# Antibody Fv variants against Chitinophaga phosphoribosylpyrophosphate synthetase

The target is phosphoribosylpyrophosphate synthetase from Chitinophaga: MKDYVSLAAALQELYNNGYCVDFTTDTVCLYCGEYDIRLDPEDFHIDEYVELTASAGSDAGKIVYAITSISGEKGTLVLNAGTYIASINARMARKLRLDQ

The starting Fv, numbered sequentially along each chain: VH: EVQLLESGGGLVQPGGSLRLSCAASGFTVSSYLMSWVRQAPGKGLEWVSSISRSRDRTYYADSVKGRFTISRDNSKNTLYLQMNSLRAEDTAVYYCARHGLSEGGLLTGMDVWGQGTTVTVSS VL: QAVLTQPASLSASPGASASLTCTLRSGDLVFIKNVYWYQQKPGSPPQYLLRYANDKHKQQGSGVPSRFSGSKDASANAGILLISGLQSEDEADYYCMISHNDEEVFGGGTKLTVL

This is the structural model for those sequences.
């Protein structure tokens, strides 16, 4: 697991390695509105993730995921480690290593 | 031939409502990400709303959230924009647009546009 | 809130090149965004030109001449539309756009005059 000084540095390296889709989540699935992609928990794999514990300011405590879909789309997901509580789908929480 | 044709524009008082329609021909509207983009007189482009191919996602600019609703009727191959609580700053030409697909099936920019329909909000 | 800034106008001679900038002012960096470019002539709807993220991730709109190309200036946090071999029909308004937090954001547009 690499150690990055900032969120921007992490995203740049992943982007250069082909992780070009900017995924978000609604607690049920991953999606990218720009490319109109929807991934349920069974539709993707986490290739790696890193928590930005060495970073400062607004980057501190963020988790960056490198994701490959079963269709081969590669992208990133950025989460705040402490923000996902009761409303998240249990399958998604386990997939993202956010379950209690 | 691929075409989009907007209709339903007109003159309306502030606080009023209009529904815009965008009839698609030459392609199936549900196979593409569809958007509404507006342009106030003498001004630039402003994205308004988009609807996903599966209809499970709708997206709105902050300026219209809570007032506008994008929808689609697949049996009529038609996109809609319901506009409520209209304001003077909503005065614009409203375009509907289709996002293109690349060779790999990934969405690209808005490659098909209608001619636009004019909405005027004036007391 | 993402903001894209474009100069209001630019002039260049026929046969020259024009470099149209699109500067992102938010906390996000342009180098990880697709920058989309549109052309609009008076009285017509916009037409899609191209999308540029980097040299390995770009897409030219259908029928758009190769003299239109995209790039980025990382030091200025800007996307760039380069138009080489300017022709009189290139006189138009040009808009950049990015997708940011699943919202589409247009720049204010640049009016290109070919003198």
């Amino acid at each position: 697991m690499k150690d990055y000084v900032s969120l921007a540095a992490a995203l740049q390296e992943l982007y250069n390695n082909g992780y070009c889709v900017d995924f978000t989540t609604d607690t049920v699935c991953l999606y990218c509105g720009e490319y109109d992609i929807r991934l349920d928990p069974e539709d993707f794999h986490i290739d790696e993730y890193v928590e930005l514990t060495a970073s400062a300011g607004s980057d501190a405590g963020k988790i960056v995921y490198a994701i490959t879909s079963i269709s081969g789309e590669k992208g990133t997901l950025v989460l705040n480690a402490g923000t996902y509580i009761a409303s998240i789908n249990a399958r998604m929480a386990r997939k993202l290593r956010l379950d209690q | 031939e691929v075409q989009l044709l907007e209709s339903g524009g007109g003159l309306v008082q502030p606080g009023g409502s209009l529904r815009l329609s965008c009839a698609a021909s030459g392609f199936t509207v549900s196979s593409y990400l569809m958007s509404w983009v507006r342009q106030a007189p003498g001004k630039g482009l402003e994205w308004v709303s988009s609807i996903s191919r599966s209809r499970d996602r709708t997206y709105y600019a902050d300026s219209v959230k809570g007032r506008f609703t994008i929808s689609r009727d697949n049996s009529k191959n038609t996109l809609y924009l319901q506009m409520n609580s209209l304001r003077a700053e909503d005065t614009a030409v409203y375009y509907c647009a289709r996002h293109g697909l690349s060779e790999g099936g990934l969405l690209t920019g808005m490659d098909v546009w209608g001619q636009g329909t004019t909405v005027t909000v004036s007391s | 809130q993402a903001v894209l800034t474009q100069p209001a106008s630019l002039s260049a001679s026929p046969g020259a090149s024009a470099s149209l900038t699109c500067t992102l002012r938010s906390g996000d960096l342009v180098f990880i965004k697709n920058v989309y470019w549109y052309q609009q002539k008076p009285g017509s709807p916009p037409q899609y030109l191209l999308r540029y993220a980097n040299d390995k991730h770009k897409q030219q709109g259908s029928g758009v001449p190769s003299r239109f190309s995209g790039s980025k200036d990382a030091s200025a946090n800007a996307g760039i539309l380069l138009i080489s071999g300017l022709q009189s029909e290139d006189e138009a308004d040009y808009y950049c756009m990015i997708s940011h937090n699943d919202e589409e954001v247009f720049g204010g547009g640049t009016k290109l005059t070919v003198l």

All structures and binding outcomes here are computed predictions, not measurements.

## Arginine in place of light-chain Glu104

The first step puts arginine in place of light-chain Glu104, a CDR-L3 residue with no consistent target contact. The predicted outcome, compared with the starting design, is a gain, and this variant becomes the incumbent.

Arg104 hydrogen-bonds to the backbone of target Glu34. Heavy-chain Arg53 adds a bond to the target's Tyr35 backbone, and light-chain Phe31 meets target Ala8. A positive hydrogen-bond donor probably suits this acidic loop better than another carboxylate.

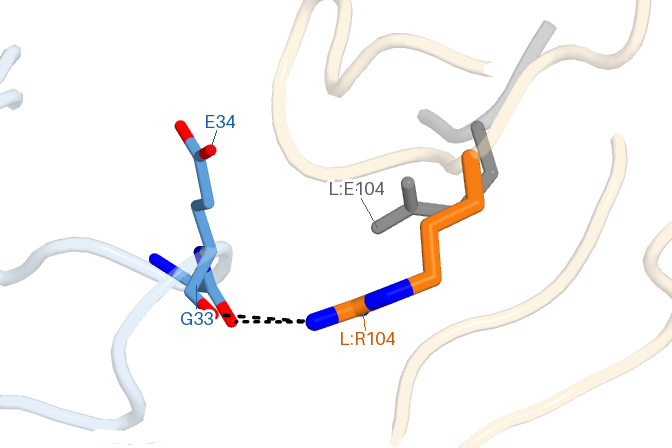
Arginine (orange) in place of light-chain Glu104 (gray), with target Gly33 and Glu34 in blue. In every panel, a dashed line is a polar contact in that particular model; the text counts only contacts that most of the models share.

## Glutamate in place of light-chain Asn54

Light-chain Asn54, in CDR-L2, only grazes target Tyr15. With glutamate in its place, the binder is predicted to bind far less tightly, so the incumbent stays.

The variant cannot be placed reliably on the target, which leaves no contacts to interpret. Added negative charge facing an acidic target is one possible cause.

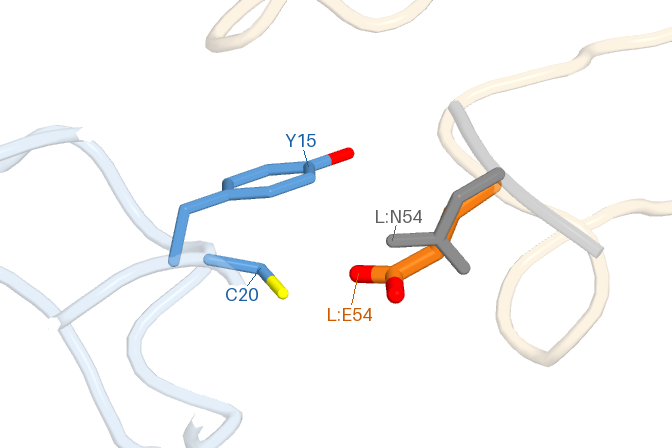
Glutamate in place of light-chain Asn54, overlaid on the incumbent's pose, with target Tyr15 and Cys20.

## Alanine in place of heavy-chain Leu107

Heavy-chain Leu107, in CDR-H3, rests against target Tyr35 and Asp36. With alanine there, the binder ends up binding better in the prediction, and the edit is carried forward.

Ala107 still touches Tyr35, and their backbones now share a hydrogen bond. Heavy-chain Leu106 reaches target Ile37 and Glu73, and light-chain Asn54 bonds to target Tyr15, while light-chain Phe31 and His57 leave target Ala8 and Cys20, respectively. The smaller side chain may let the loop settle closer.

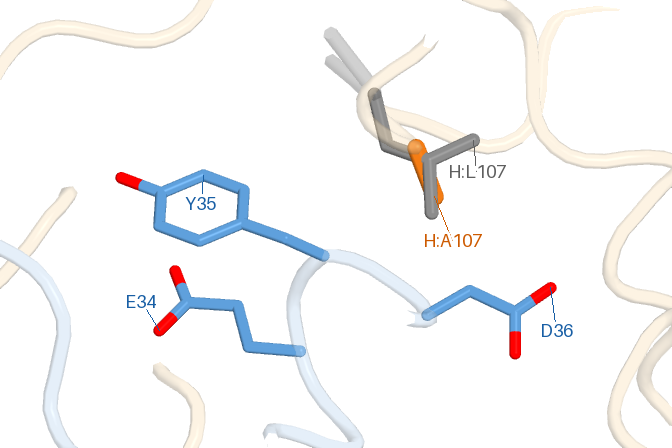
Alanine in place of heavy-chain Leu107, with target Glu34, Tyr35 and Asp36.

## Valine in place of heavy-chain Ala107

This step puts valine in place of heavy-chain Ala107, which holds target Tyr35 through packing and a backbone bond. The valine variant shows essentially unchanged predicted binding, and alanine stays.

Val107 keeps the packing but not the bond, and heavy-chain Leu106 loses target Ile37 and Glu73. Alanine's advantage over leucine may therefore owe more to reduced bulk than to those particular contacts.

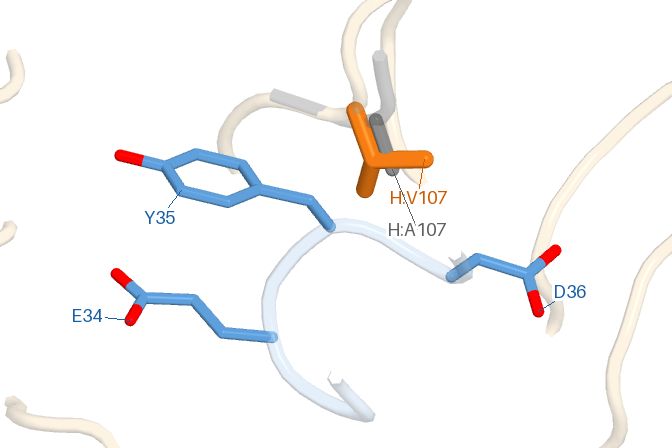
Valine in place of heavy-chain Ala107, with target Glu34, Tyr35 and Asp36.

## Tyrosine in place of heavy-chain Arg57

Heavy-chain Arg57, in CDR-H2, lies against target Asp26 and Tyr31 and forms a salt bridge with the aspartate. With tyrosine in its place, the modelled interaction is about as strong as before, and the incumbent stands.

Tyr57 leans on target Arg38 instead. Heavy-chain Ser52 bonds to target Asp36 and light-chain Asp102 meets target Tyr31, while heavy-chain Leu106 loses target Ile37 and Glu73. These gains and losses plausibly cancel.

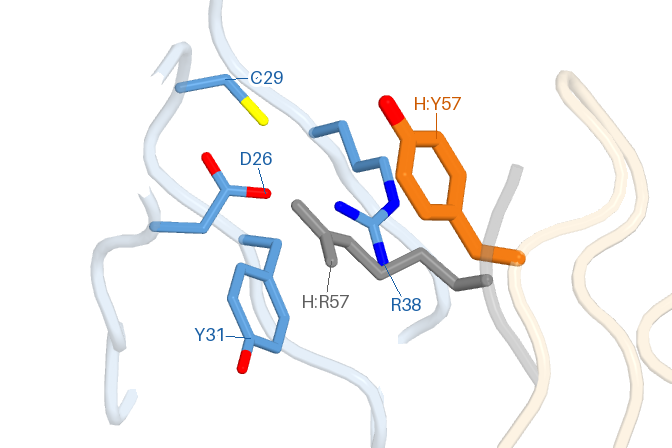
Tyrosine in place of heavy-chain Arg57, with target Asp26, Cys29, Tyr31 and Arg38.

## Serine in place of light-chain Asn54

In the incumbent, light-chain Asn54 hydrogen-bonds to target Tyr15. Serine in its place does not appreciably alter predicted binding and is not kept.

Ser54 only brushes Tyr15, and heavy-chain Leu106 loses target Glu73. The hydrogen bond seems dispensable, which suggests that glutamate's penalty comes from its charge or length rather than from removing asparagine.

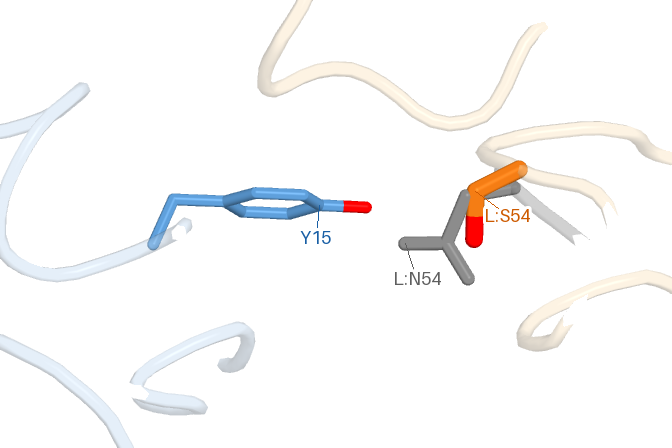
Serine in place of light-chain Asn54, with target Tyr15.

## Asparagine in place of heavy-chain Ser52

Heavy-chain Ser52, in CDR-H2, makes marginal contact with target Asp36. The computed binding outcome for asparagine here, set against the incumbent, is a wash, and serine remains.

Asn52 engages Asp36 no further. Heavy-chain Leu33 and Leu106 lose target Asp36 and Glu73, respectively, and light-chain Arg104 loses its bond to target Glu34. Arg104's benefit may thus lie more in charge than in that bond.

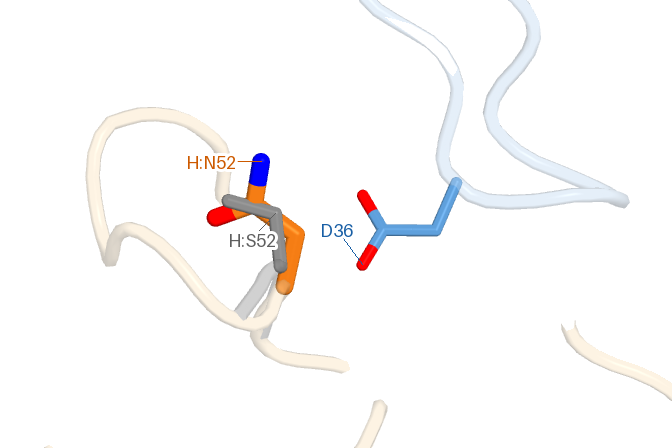
Asparagine in place of heavy-chain Ser52, with target Asp36.

## Alanine in place of light-chain Ser99

Light-chain Ser99, in CDR-L3, sits against target Glu34. With alanine in its place, the binder is expected to bind about as tightly, and the incumbent is retained.

Ala99 makes the same contact, so the hydroxyl seems unnecessary. Light-chain Asp102 lets go of target Gly33 without evident cost.

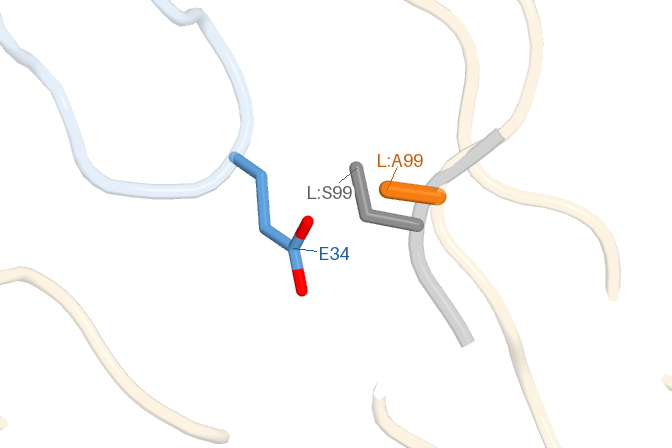
Alanine in place of light-chain Ser99, with target Glu34.

## Asparagine in place of heavy-chain His99

Heavy-chain His99, in CDR-H3, has no lasting contact with the target. With asparagine there, the modelled binder ends up binding about as well as before, and histidine stays.

Asn99 does not engage the target either, and no other contacts shift, which probably explains the neutral result.

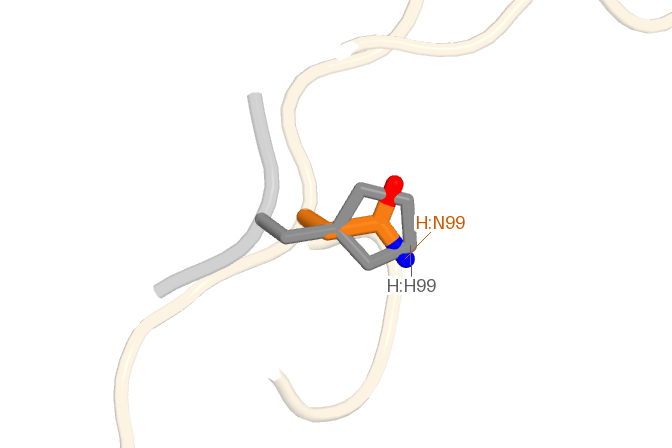
Asparagine in place of heavy-chain His99, with no target residue near enough to draw.

## Alanine in place of heavy-chain Arg53

Heavy-chain Arg53, in CDR-H2, engages target Asp36 through a salt bridge, packing and hydrogen bonds involving each residue's backbone. The alanine variant shows roughly unchanged predicted binding and is not adopted.

Only the bond from Ala53's own backbone to Asp36 survives. That bond needs no particular side chain and may be what matters here.

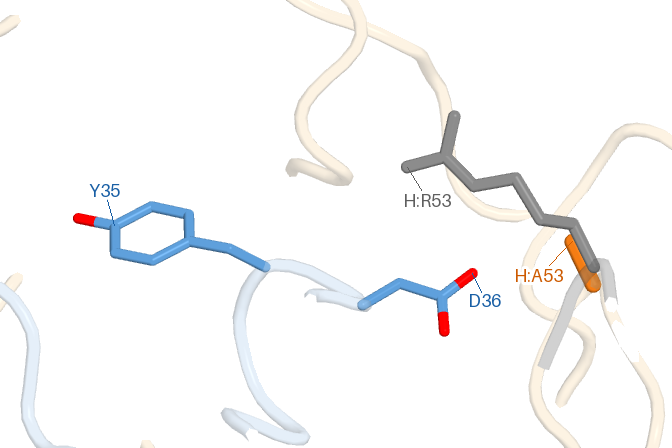
Alanine in place of heavy-chain Arg53, with target Tyr35 and Asp36.

## Valine in place of light-chain Asp102

Light-chain Asp102, in CDR-L3, touches target Gly33 and hydrogen-bonds to its backbone. With valine in its place, the predicted strength of the interaction is undisturbed, and the incumbent holds.

Val102 has no persistent target contact, and heavy-chain Leu106 loses target Glu73. The aspartate's contacts may be worth little, or shedding a negative charge may offset their loss.

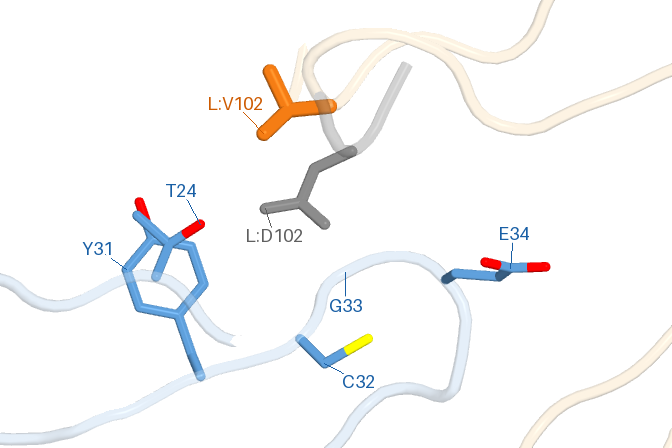
Valine in place of light-chain Asp102, with target Thr24, Tyr31, Cys32, Gly33 and Glu34.

## Leucine in place of light-chain His100

Light-chain His100, in CDR-L3, makes no stable contact with the target. In this binder, leucine in its place boosts predicted binding, and the variant becomes the incumbent.

Leu100 also stays clear of the target, but contacts change in light-chain CDR-L1. There, Lys33 gains a salt bridge to target Asp22 and lies against target Tyr15, which Ile32 releases, while Phe31 reaches target Leu11. The effect is presumably indirect, perhaps through packing within the binder that repositions this loop.

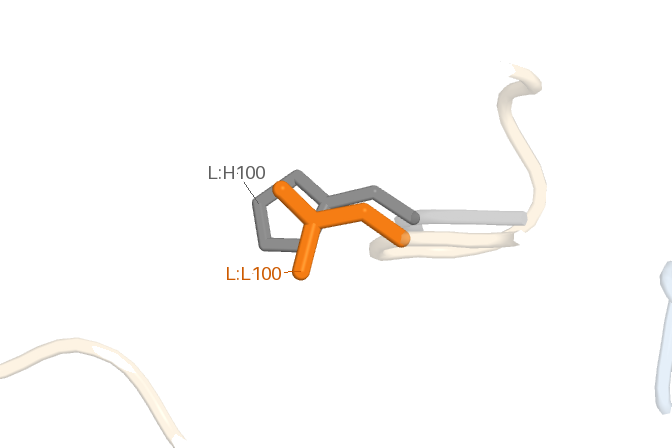
Leucine in place of light-chain His100, with no target residue near enough to draw.

## Leucine in place of heavy-chain Arg53

Heavy-chain Arg53 retains its contacts with target Asp36 and also bonds to the target's Tyr35 backbone. The predicted outcome for leucine here, relative to the incumbent, is a wash, so arginine stays.

Leu53 touches Asp36 and keeps the bond from its own backbone, while light-chain Asp102 loses a bond to target Thr24. As with alanine, the salt bridge looks expendable.

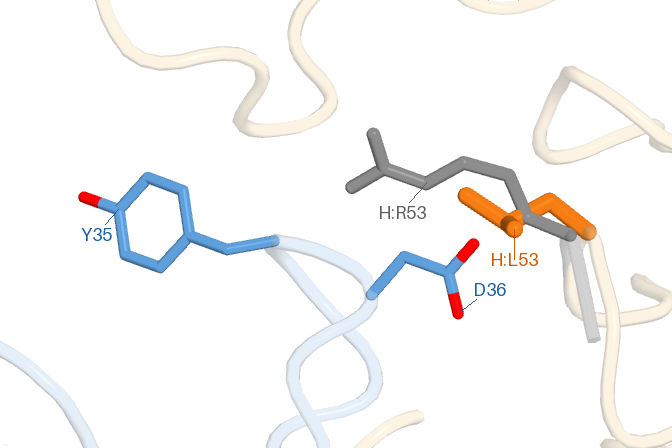
Leucine in place of heavy-chain Arg53, with target Tyr35 and Asp36.

## Arginine in place of heavy-chain Leu33

Heavy-chain Leu33, in CDR-H1, nestles against target Asp36. With arginine in its place, the binder is predicted to bind less tightly, and the edit is dropped.

Arg33 touches target Gly33 and Asp36 and bonds to the Gly33 backbone, but forms no salt bridge. Heavy-chain Arg57 loses its packing against target Asp26 and its proximity to target Arg38, and light-chain Asp102 no longer packs against Gly33. A long, charged residue may crowd its neighbours and give up water without enough return.

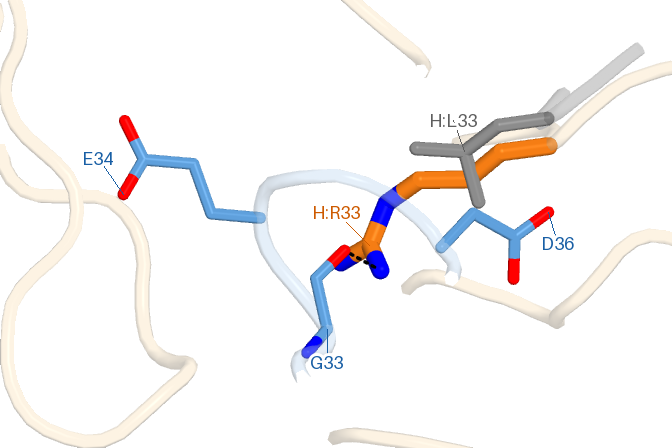
Arginine in place of heavy-chain Leu33, with target Gly33, Glu34 and Asp36.

## Threonine in place of light-chain Lys33

Light-chain Lys33, in CDR-L1, lies along target Tyr15 and pairs with target Asp22. With threonine there, the binder ends up binding worse in the prediction, and lysine is kept.

Thr33 holds neither partner. Light-chain Ile32 returns to Tyr15, while light-chain Phe31 and Asp102 lose target Leu11 and Thr24, respectively. Threonine likely lacks the necessary reach and charge, which supports the idea that light-chain Leu100 acts through CDR-L1.

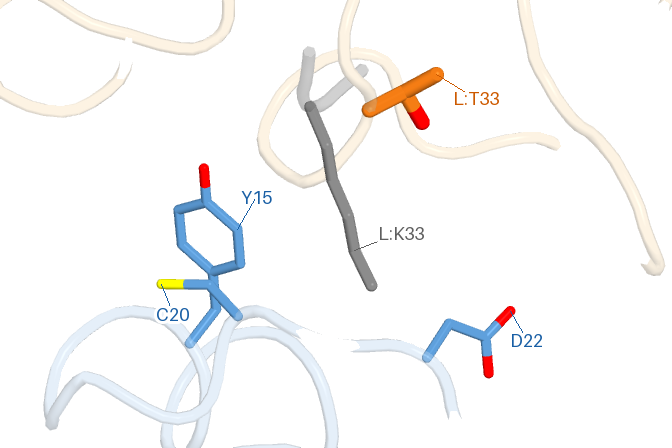
Threonine in place of light-chain Lys33, with target Tyr15, Cys20 and Asp22.

## Light-chain Arg104 and Leu100 with heavy-chain Ala107

The best design in the series carries these three edits. Its predicted binding is far better than that of the starting design, and its interface is modelled with moderate confidence.

Its sequence: VH: EVQLLESGGGLVQPGGSLRLSCAASGFTVSSYLMSWVRQAPGKGLEWVSSISRSRDRTYYADSVKGRFTISRDNSKNTLYLQMNSLRAEDTAVYYCARHGLSEGGLATGMDVWGQGTTVTVSS VL: QAVLTQPASLSASPGASASLTCTLRSGDLVFIKNVYWYQQKPGSPPQYLLRYANDKHKQQGSGVPSRFSGSKDASANAGILLISGLQSEDEADYYCMISLNDERVFGGGTKLTVL

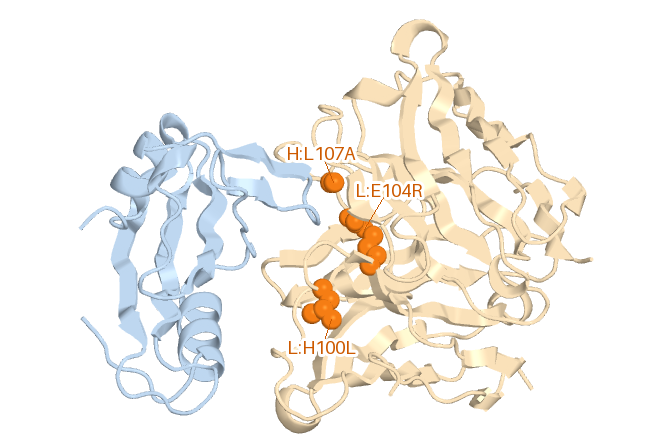
The whole complex, with the target pale blue, the binder pale orange and side chains that differ from the start as orange spheres.

## What the predictions favor

The modelled interface centres on the target's Gly33 to Arg38 stretch. Light-chain Asn34 and Tyr36 hydrogen-bond to target Glu34, and heavy-chain Asp56 pairs with target Arg38, though no edit tests these positions. Around this stretch, the predictions favor arginine over glutamate at light-chain 104, a small residue such as alanine or valine at heavy-chain 107, and nonpolar leucine over arginine at heavy-chain 33.

A second patch covers target Leu11, Gln12, Tyr15 and Asp22. Light-chain Phe31 lies on the helix there, and the predictions favor a long, positive side chain at light-chain 33, apparently supported by leucine at light-chain 100.

Heavy-chain 52, 53, 57 and 99 and light-chain 99 and 102 tolerate the single edits tried, even where a salt bridge disappears. Light-chain 54 accepts small, neutral asparagine or serine. The predictions argue most strongly against glutamate at that position, and also against leucine's bulk at heavy-chain 107, threonine at light-chain 33 and arginine at heavy-chain 33, despite the acidic surface nearby.